# A minibinder for an archaeal DUF5611 domain-containing protein

An isoleucine stands on one helix of this archaeal DUF5611 domain-containing protein, offering a branched, nonpolar side chain between small alanines and a tyrosine. An 82-residue helical minibinder is modeled against this surface. Every structure here is computed, and the binding outcomes drawn from those structures are predictions, not measurements.

Target sequence: MQQYDIKRGLQENLEKEKLKATAQNVFGKADEKDGKLVISFGALKELKVWSEGKKLCVDTTMDTSVGNDIAAQTIKAYNTFLERVTGLTSKERGKKAQKAAKEGKL

Starting binder: SIEELIEYIEPIFDSDDEDEAFEILDDEIEGMDEEYLERRAEKLEEILKKYGNKLDPEILFFIKVYLKRVKKKLKREYLNEQ

This is the structural model for those sequences.
């Protein structure tokens, strides 16, 4: 399970109907079970999405045996979804930690 | 180590094109001999054990695919030696 902060001003993206609409737009379909969205797409056997307080929560199960086309399509869609909900790119989430490690060692 | 993690995920981390990242991965594995493959598998397993719970899903997925493809090539190398 991963939790993500939402940029200030975008908290409405966590509202249940809006979150479901975003998931449907990016992944094509999204089911709802026990207050969570449930999605299957590409290498994502299961993506669960919900909110807790002011944070986006995700839980992923991935198929690592897929070919490059499916693997790439899956990561593109996943990152598009997170960016639309949170306002943060995959690079903003990841590169800050990598840059800090590189700069701190140089 | 964190430096090795950064090195191994560079194709998906520094590339704006996810298709290219997986092509770079395959090209790198293609150039590895059996000894490098064995060493890389050990390093990837260490990274998953140490950092796996802290990695974003897309990075974790890339590392798991990397390890699976390294092991697949190793299996082919071992079979060819018979």
């Amino acid at each position: 399970m991963q939790q993500y902060d939402i940029k200030r001003g975008l908290q409405e993206n966590l509202e249940k109907e809006k979150l479901k609409a975003t998931a449907q737009n990016v992944f094509g379909k999204a089911d709802e079970k026990d207050g969570k969205l449930v999605i299957s797409f590409g290498a994502l056997k299961e993506l669960k999405v919900w909110s807790e307080g002011k944070k986006l929560c995700v839980d992923t199960t991935m198929d690592t045996s897929v070919g490059n086309d499916i693997a790439a399509q899956t990561i593109k869609a996943y990152n598009t979804f997170l960016e639309r909900v949170t306002g943060l790119t995959s690079k903003e989430r990841g590169k800050k930690a990598q840059k800090a490690a590189k700069e701190g060692k140089l | 180590s964190i430096e090795e993690l950064i090195e191994y995920i560079e194709p998906i981390f520094d590339s704006d094109d996810e298709d290219e990242a997986f092509e770079i991965l395959d090209d790198e594995i293609e150039g590895m001999d059996e000894e490098y493959l064995e060493r890389r598998a050990e390093k990837l397993e260490e990274i998953l054990k140490k950092y796996g719970n802290k990695l974003d899903p897309e990075i974790l997925f890339f590392i798991k695919v990397y390890l699976k493809r390294v092991k697949k090539k190793l299996k082919r190398e071992y079979l060819n030696e018979q």

Each variant is built on, and compared with, the working design, meaning the best so far. Substitutions are always in the binder, and target residues are identified as such.

## D14→Q, K68→L, R69→I

K68 and R69 hydrogen-bond to target S65, V66 and N68, while D14 grazes target K91. What happens when all three lose their charges?

Predicted binding is sharply reduced, and no reliable pose emerges. Leucine and isoleucine side chains cannot hydrogen-bond, which may leave this polar patch unsatisfied.

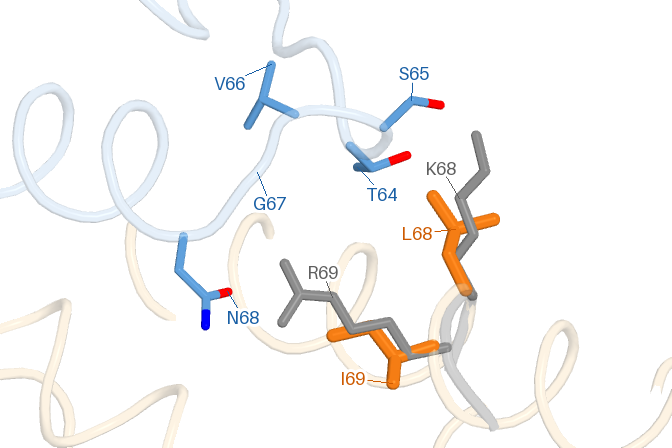
K68→L and R69→I, overlaid on the earlier pose, with old side chains gray, new ones orange and target T64 through N68 blue. Here and below, any dashes link polar atoms that lie close in one sampled model; only those that persist from model to model count as bonds in the text.

## E18→D, F61→M, K68→E

E18 rests on target A72, I75 and K76, F61 on target A43, M62, T64, A71 and I75, and K68 on target T64 and S65. How does this combination fare?

Computed binding goes down steeply, leaving the pose uncertain. Losing the ring that fills a largely nonpolar hollow is one plausible cause.

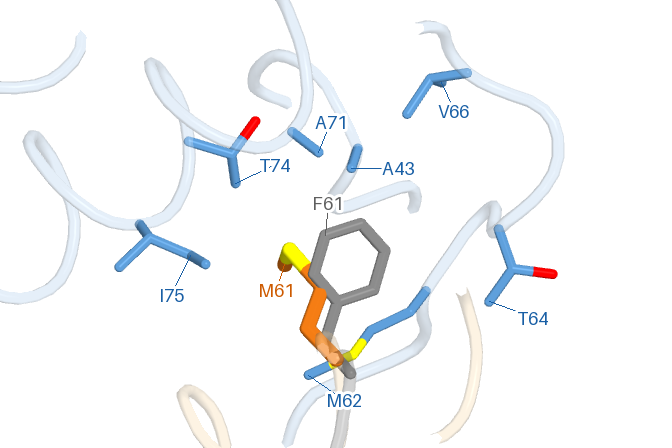
F61→M beside target A43, M62, A71 and I75.

## S15→E, D17→R, K64→S

Of these residues, only K64 steadily touches the target, at T64. Does its length matter?

Predicted binding is essentially unchanged, and the starting design is kept. S64 hardly reaches target T64 and the loop substitutions make no lasting contact, suggesting tolerant positions.

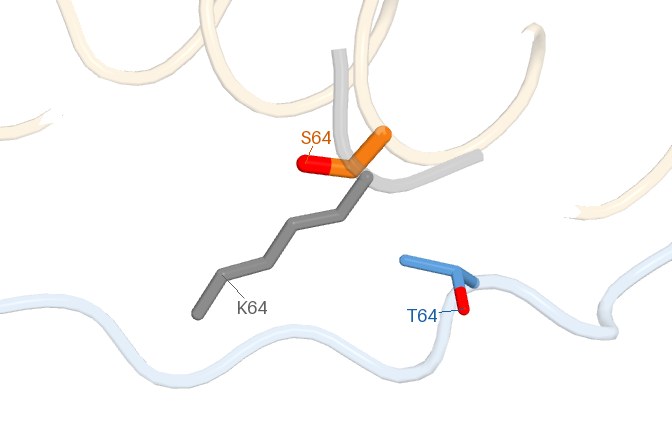
K64→S beside target T64.

## S15→E, D19→E, V65→T

D19 forms a salt bridge with target K76, V65 meets target T64, and S15 has no steady partner. What do two glutamates and a threonine do?

The variant is predicted to destabilize the complex. E19 trades its bridge for contact with target N68 and D69, and T65 only brushes target T64. Threonine may be too polar here, though its effect is not isolated.

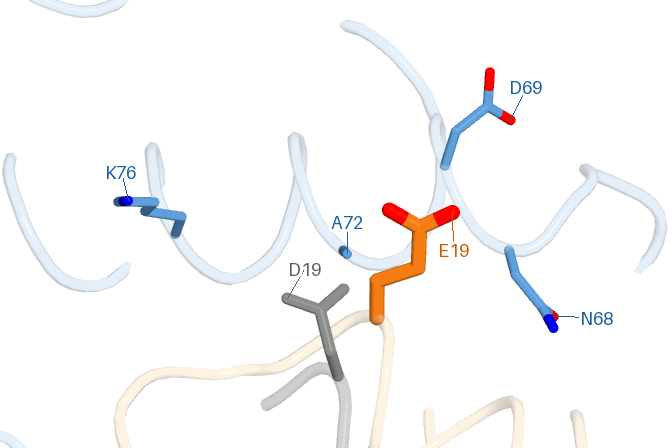
D19→E among target N68, D69, A72 and K76.

## L55→E, E58→L, R69→Q

L55's backbone bonds to target Q2, E58 touches target I75 and pairs with target R93, and R69 bonds to target V66 and N68. What follows from replacing all three?

Predicted affinity is much lower. L58 lies against target I75 and Y78 without the salt bridge, E55 loses the backbone bond, and Q69 keeps the bond to target N68. The added nonpolar contact apparently cannot offset the other changes.

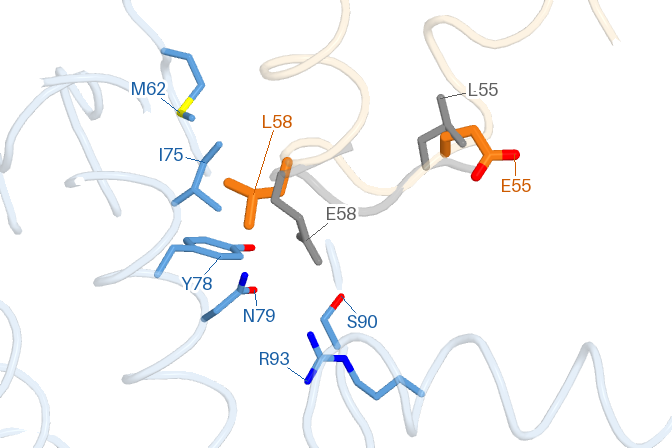
E58→L and L55→E, with target I75, Y78, S90 and R93.

## D17→W, F22→E, E58→Y

F22 covers target N68, A71, A72 and I75, E58 pairs with target R93, and D17 has no regular contact. Can the aromatic rings be redistributed?

This is predicted to destabilize the complex severely. W17 and Y58 both reach target I75, but E22 retains only target N68. A carboxylate is probably poor cover for the nonpolar helix face.

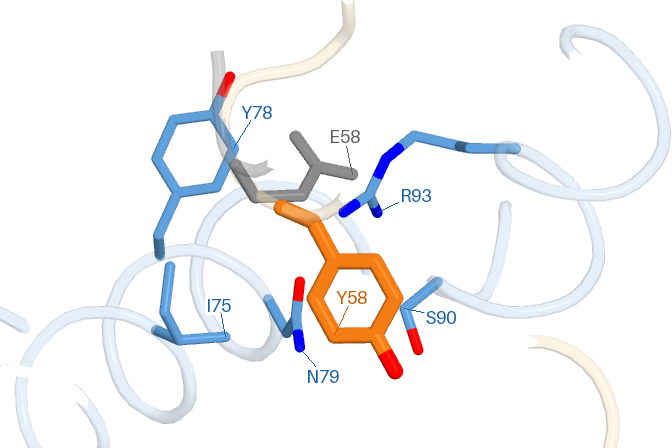
E58→Y near target I75, N79, S90 and R93.

## I6→L, D14→E, F22→V

I6 and D14 skim target Q98, while F22 spreads across the target helix. Is valine enough at position 22?

Computed binding goes down. L6 gains target A97 and Q98, and E14 gains target K91, but V22 touches only target N68. Size seems to matter here as well as hydrophobicity.

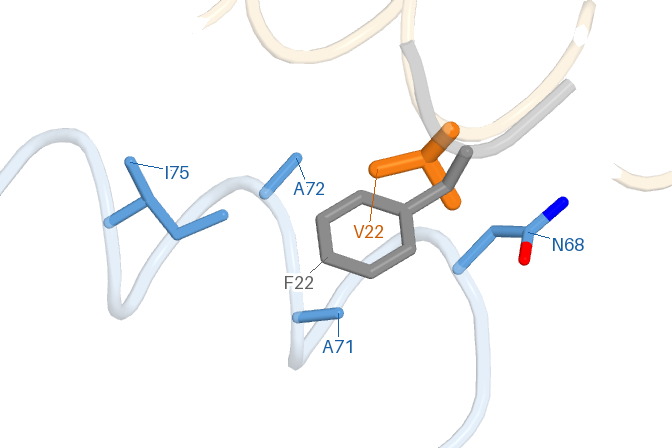
F22→V facing target N68, A71, A72 and I75.

## I6→V, E58→K, R69→K

E58 pairs with target R93, R69 bonds to target V66 and N68, and I6 is peripheral. How do lysines suit the two charged positions?

Predicted affinity is lower. V6 meets target Q98 and K102, K69 holds only target N68, and K58 bonds to target S90. Placing a positive charge near target R93 may be costly.

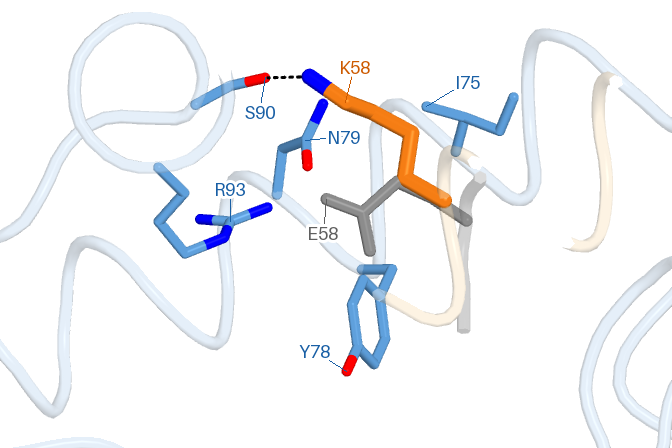
E58→K near target I75, S90 and R93.

## E3→D, D16→Q, L55→S

D16 pairs with target K91, L55's backbone bonds to target Q2, and E3 makes no steady contact. What do the loop side chains contribute?

Predicted binding is reduced. S55 preserves the backbone bond, while D3 and Q16 lack steady partners. The lost salt bridge or the leucine's missing bulk could be responsible.

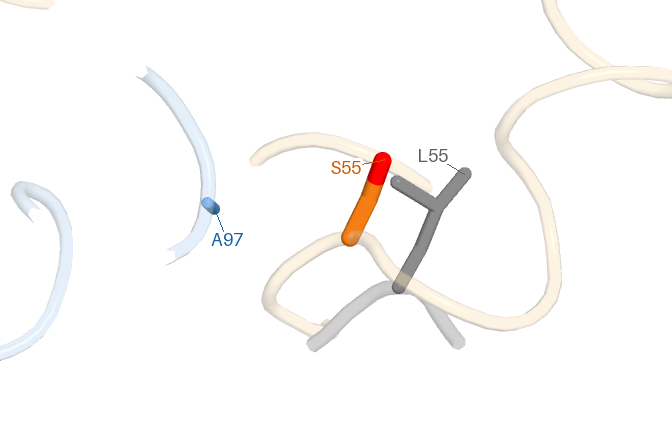
L55→S near target A97.

## E18→T, D26→V, P57→M

E18 lies along the target helix, D26 bonds to target N68, and P57 sits on target Q2, T60 and Y78. Does less polar chemistry suit this face?

Computed binding drops. T18 keeps its neighbors, M57 exchanges target Q2 for M62, and V26 loses the hydrogen bond. That bond, or proline's rigidity at the start of its helix, may be missed.

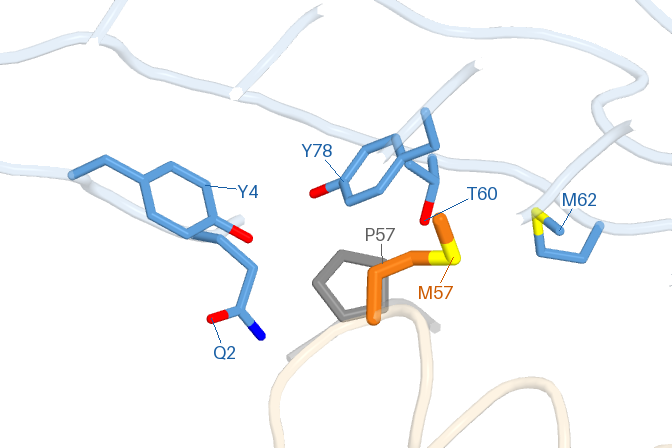
P57→M among target Q2, T60, M62 and Y78.

## E18→S, D56→Y, F61→M

E18 rests on the target helix, F61 fills the hollow beside it, and D56 grazes target Q2, Y4 and R93. What if the ring is at 56 instead?

Predicted affinity is far lower. Y56 meets target Q2, Y4 and A97, but S18 scarcely reaches the helix, and M61 shifts away from target A43, T64 and A71. Methionine may fit less well than a flat ring.

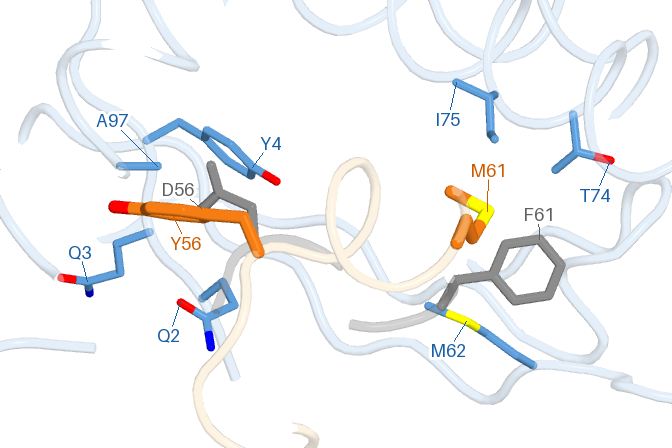
F61→M and D56→Y, with target Y4, M62, I75 and A97.

## D14→F, I59→R, R69→N

D14 grazes target K91 and Q98, I59 has no steady contact, and R69 bonds to target V66 and N68. What does this trio change?

Predicted binding is improved, and this variant becomes the working design. F14 lies on target S90 and K91, R59 brushes target S90 and G94, and N69 keeps the bond to target N68. Binder F62 now reaches target I75, and binder E58 gains target Y78 and S90. Closer packing may explain the gain, though no single substitution can be credited.

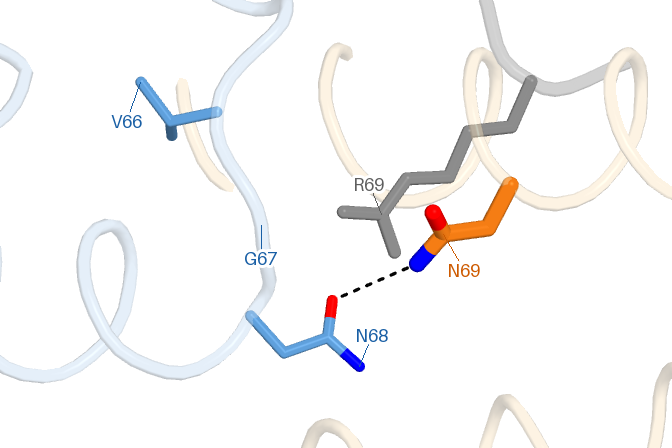
R69→N beside target V66, G67 and N68.

## F13→L, D26→N, E58→G

F13 now touches target I75, D26 bonds to target N68, and E58 engages target Y78, S90 and R93. Can these be pared back?

Computed binding falls steeply. L13 loses steady contact, while N26 and G58 barely reach the target. Glycine may also loosen the binder's helix.

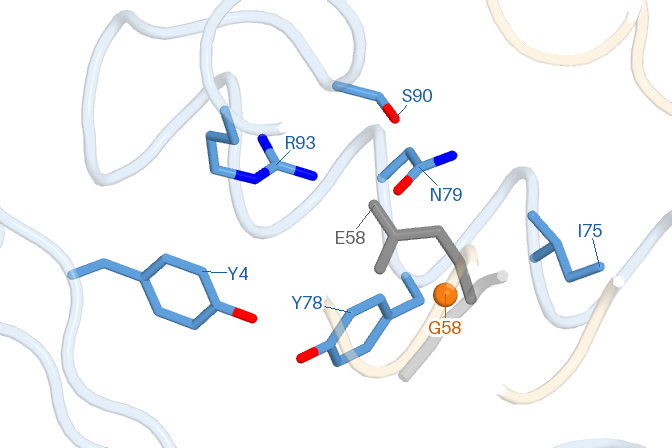
E58→G near target I75, Y78, S90 and R93.

## P57→V, F61→M, N69→D

P57 and F61 occupy neighboring patches around target Y78 and M62, and N69 bonds to target N68. Are these replacements equivalent?

They are predicted to destabilize the complex. D69 keeps its bond, V57 loses target Q2, and M61 again leaves target T64 and A71. The ring's shape looks important, although F61→M is never tested alone.

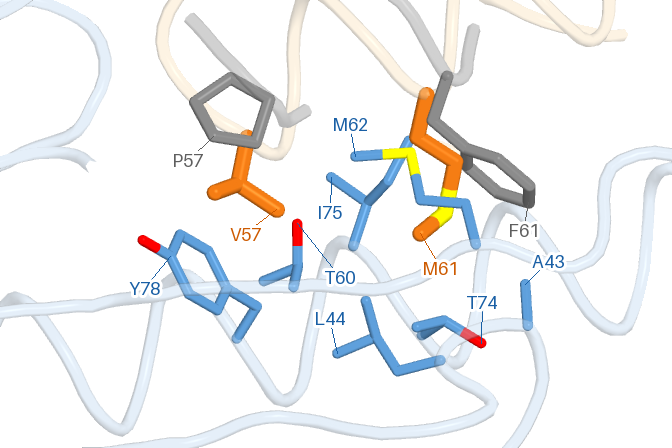
F61→M and P57→V, with target T60, M62, I75 and Y78.

## E18→Q, K54→F, E58→A

E18 touches target A72, I75 and K76, K54 touches target K105, and E58 bridges to target R93. Are their charges needed?

Predicted affinity holds about level, so the working design stays. Q18 retains target A72 and I75, F54 finds target A101, and A58 keeps target Y78. Binder D56 takes over the bridge to target R93, perhaps compensating.

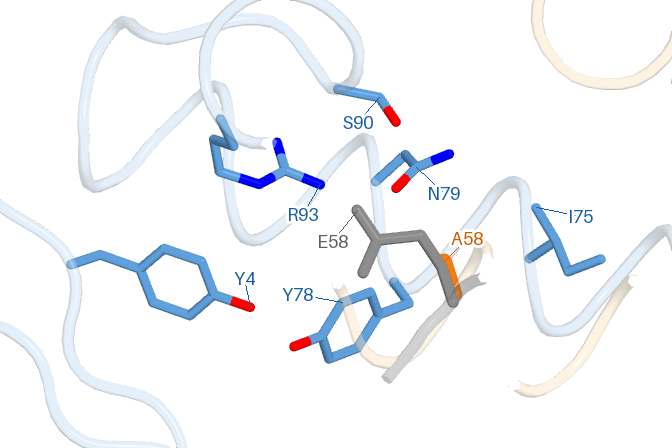
E58→A near target Y78, S90 and R93.

## F22→M, D26→A, E58→K

F22 covers the target helix, D26 bonds to target N68, and E58 pairs with target R93. How does changing them together play out?

Predicted binding is greatly reduced, with no dependable pose. Losing a ring and a hydrogen bond while reversing a charge offers several possible causes.

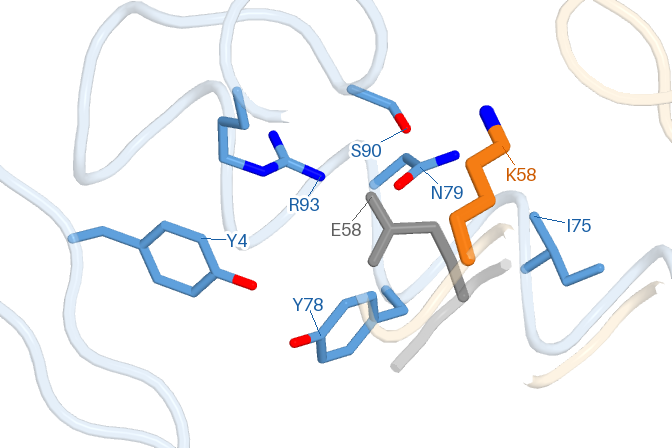
E58→K overlaid on the earlier pose, near target Y78, S90 and R93.

## I6→L, D19→E, K54→H

I6 currently lacks steady contact, D19 pairs with target K76, and K54 touches target K105. What do these modest substitutions do?

Computed binding goes up, giving a new working design. L6 remains unengaged, H54 brushes target A97, and E19 rests on target A72 without the bridge, still near the like-charged target D69. Removing a lysine beside target K105 may help, but the contacts offer no clear explanation. I6→L and D19→E each appeared in poorer variants, so context matters.

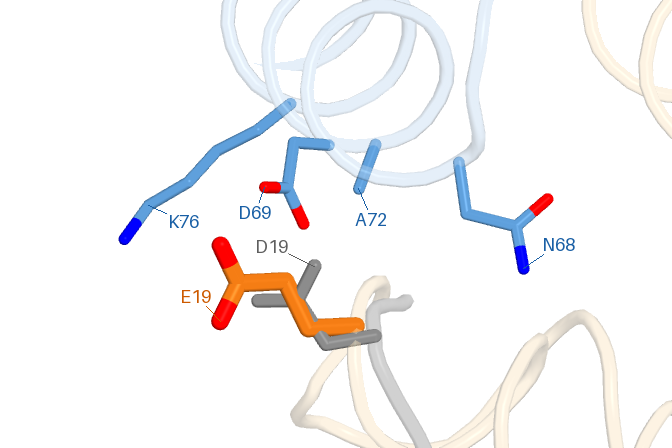
D19→E with target N68, D69, A72 and K76.

## K49→R, D56→L, N80→A

D56 now hydrogen-bonds to target Y4 and the backbone of target G94, while K49 and N80 lie off the interface. Can leucine serve at 56?

Predicted affinity is lower. L56 touches target R93 and A97 but makes neither bond, the likeliest cause since R49 and A80 remain out of contact.

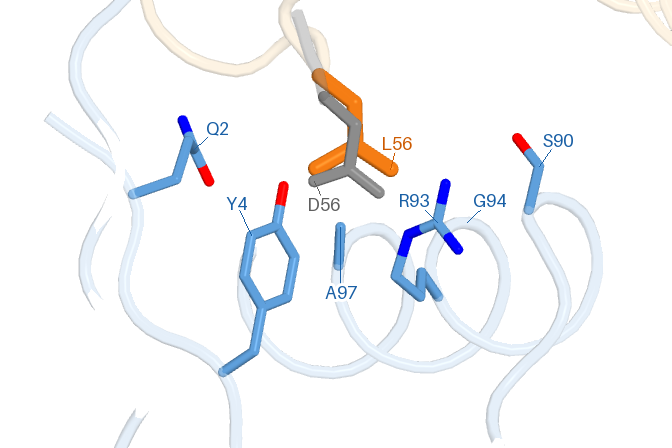
D56→L among target Y4, R93, G94 and A97.

## L25→M, E28→D, L74→I

None of these residues steadily touches the target. Do conservative substitutions there matter?

Predicted binding is sharply reduced. M25 only grazes target N68, and D28 and I74 stay out of contact. Binder F13 loses target I75, so the binder's helices may have shifted, but the cause is unclear.

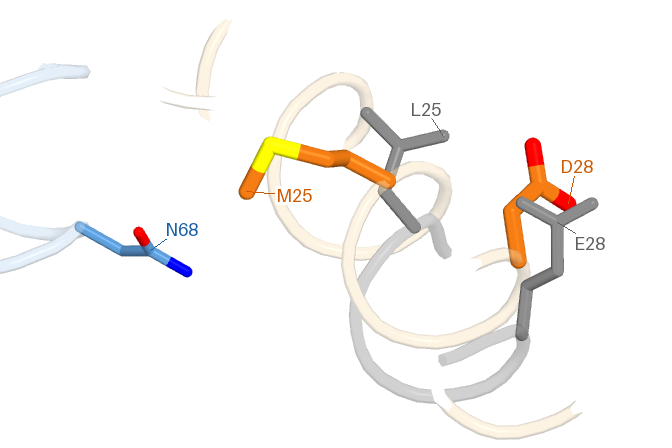
L25→M and E28→D, with target N68.

## The final design

The best design carries I6→L, D14→F, D19→E, K54→H, I59→R and R69→N. Its modeled interface is confident, and its predicted binding is greatly improved over the start.

Final binder: SIEELLEYIEPIFFSDDEEEAFEILDDEIEGMDEEYLERRAEKLEEILKKYGNHLDPERLFFIKVYLKNVKKKLKREYLNEQ

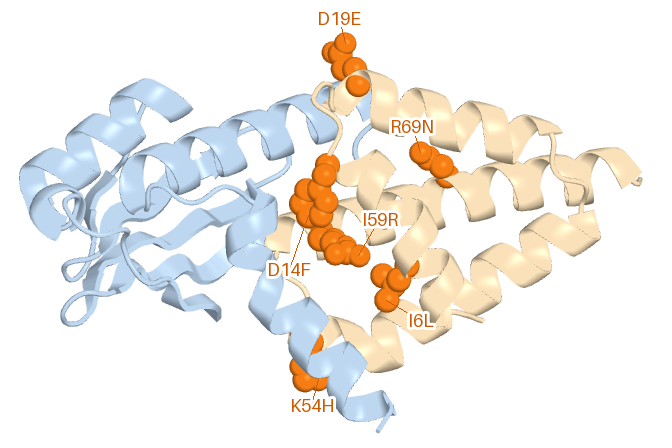
The final complex, with the target pale blue, the binder pale orange and substituted side chains as orange spheres.

## What this target wants

The predictions favor phenylalanines around target I75. Binder F22 covers the helix at target A71 and A72, F61 fills the hollow by target A43 and M62, and F13 and F62 add further contact. Nearby, they favor compact P57 against target Y78, a long polar side chain at binder 18, and F14 against target S90 and K91.

At the rim, the favored side chains make hydrogen bonds: binder D26 and N69 to target N68, K68 to the backbone of target V66, and D56 to target Y4 and G94. Binder E58 suits target S90 and R93, although alanine is tolerated in a variant where D56 supplies the salt bridge. Binder positions 15, 17 and 64 appear more forgiving.

The predictions argue against giving up the rings at binder 22 and 61, placing lysine, glycine or bulky hydrophobic residues at 58, and making the rim's hydrogen-bonding residues nonpolar. Even conservative substitutions away from the interface can carry a predicted cost. Because substitutions always come in groups, each of these preferences remains an inference.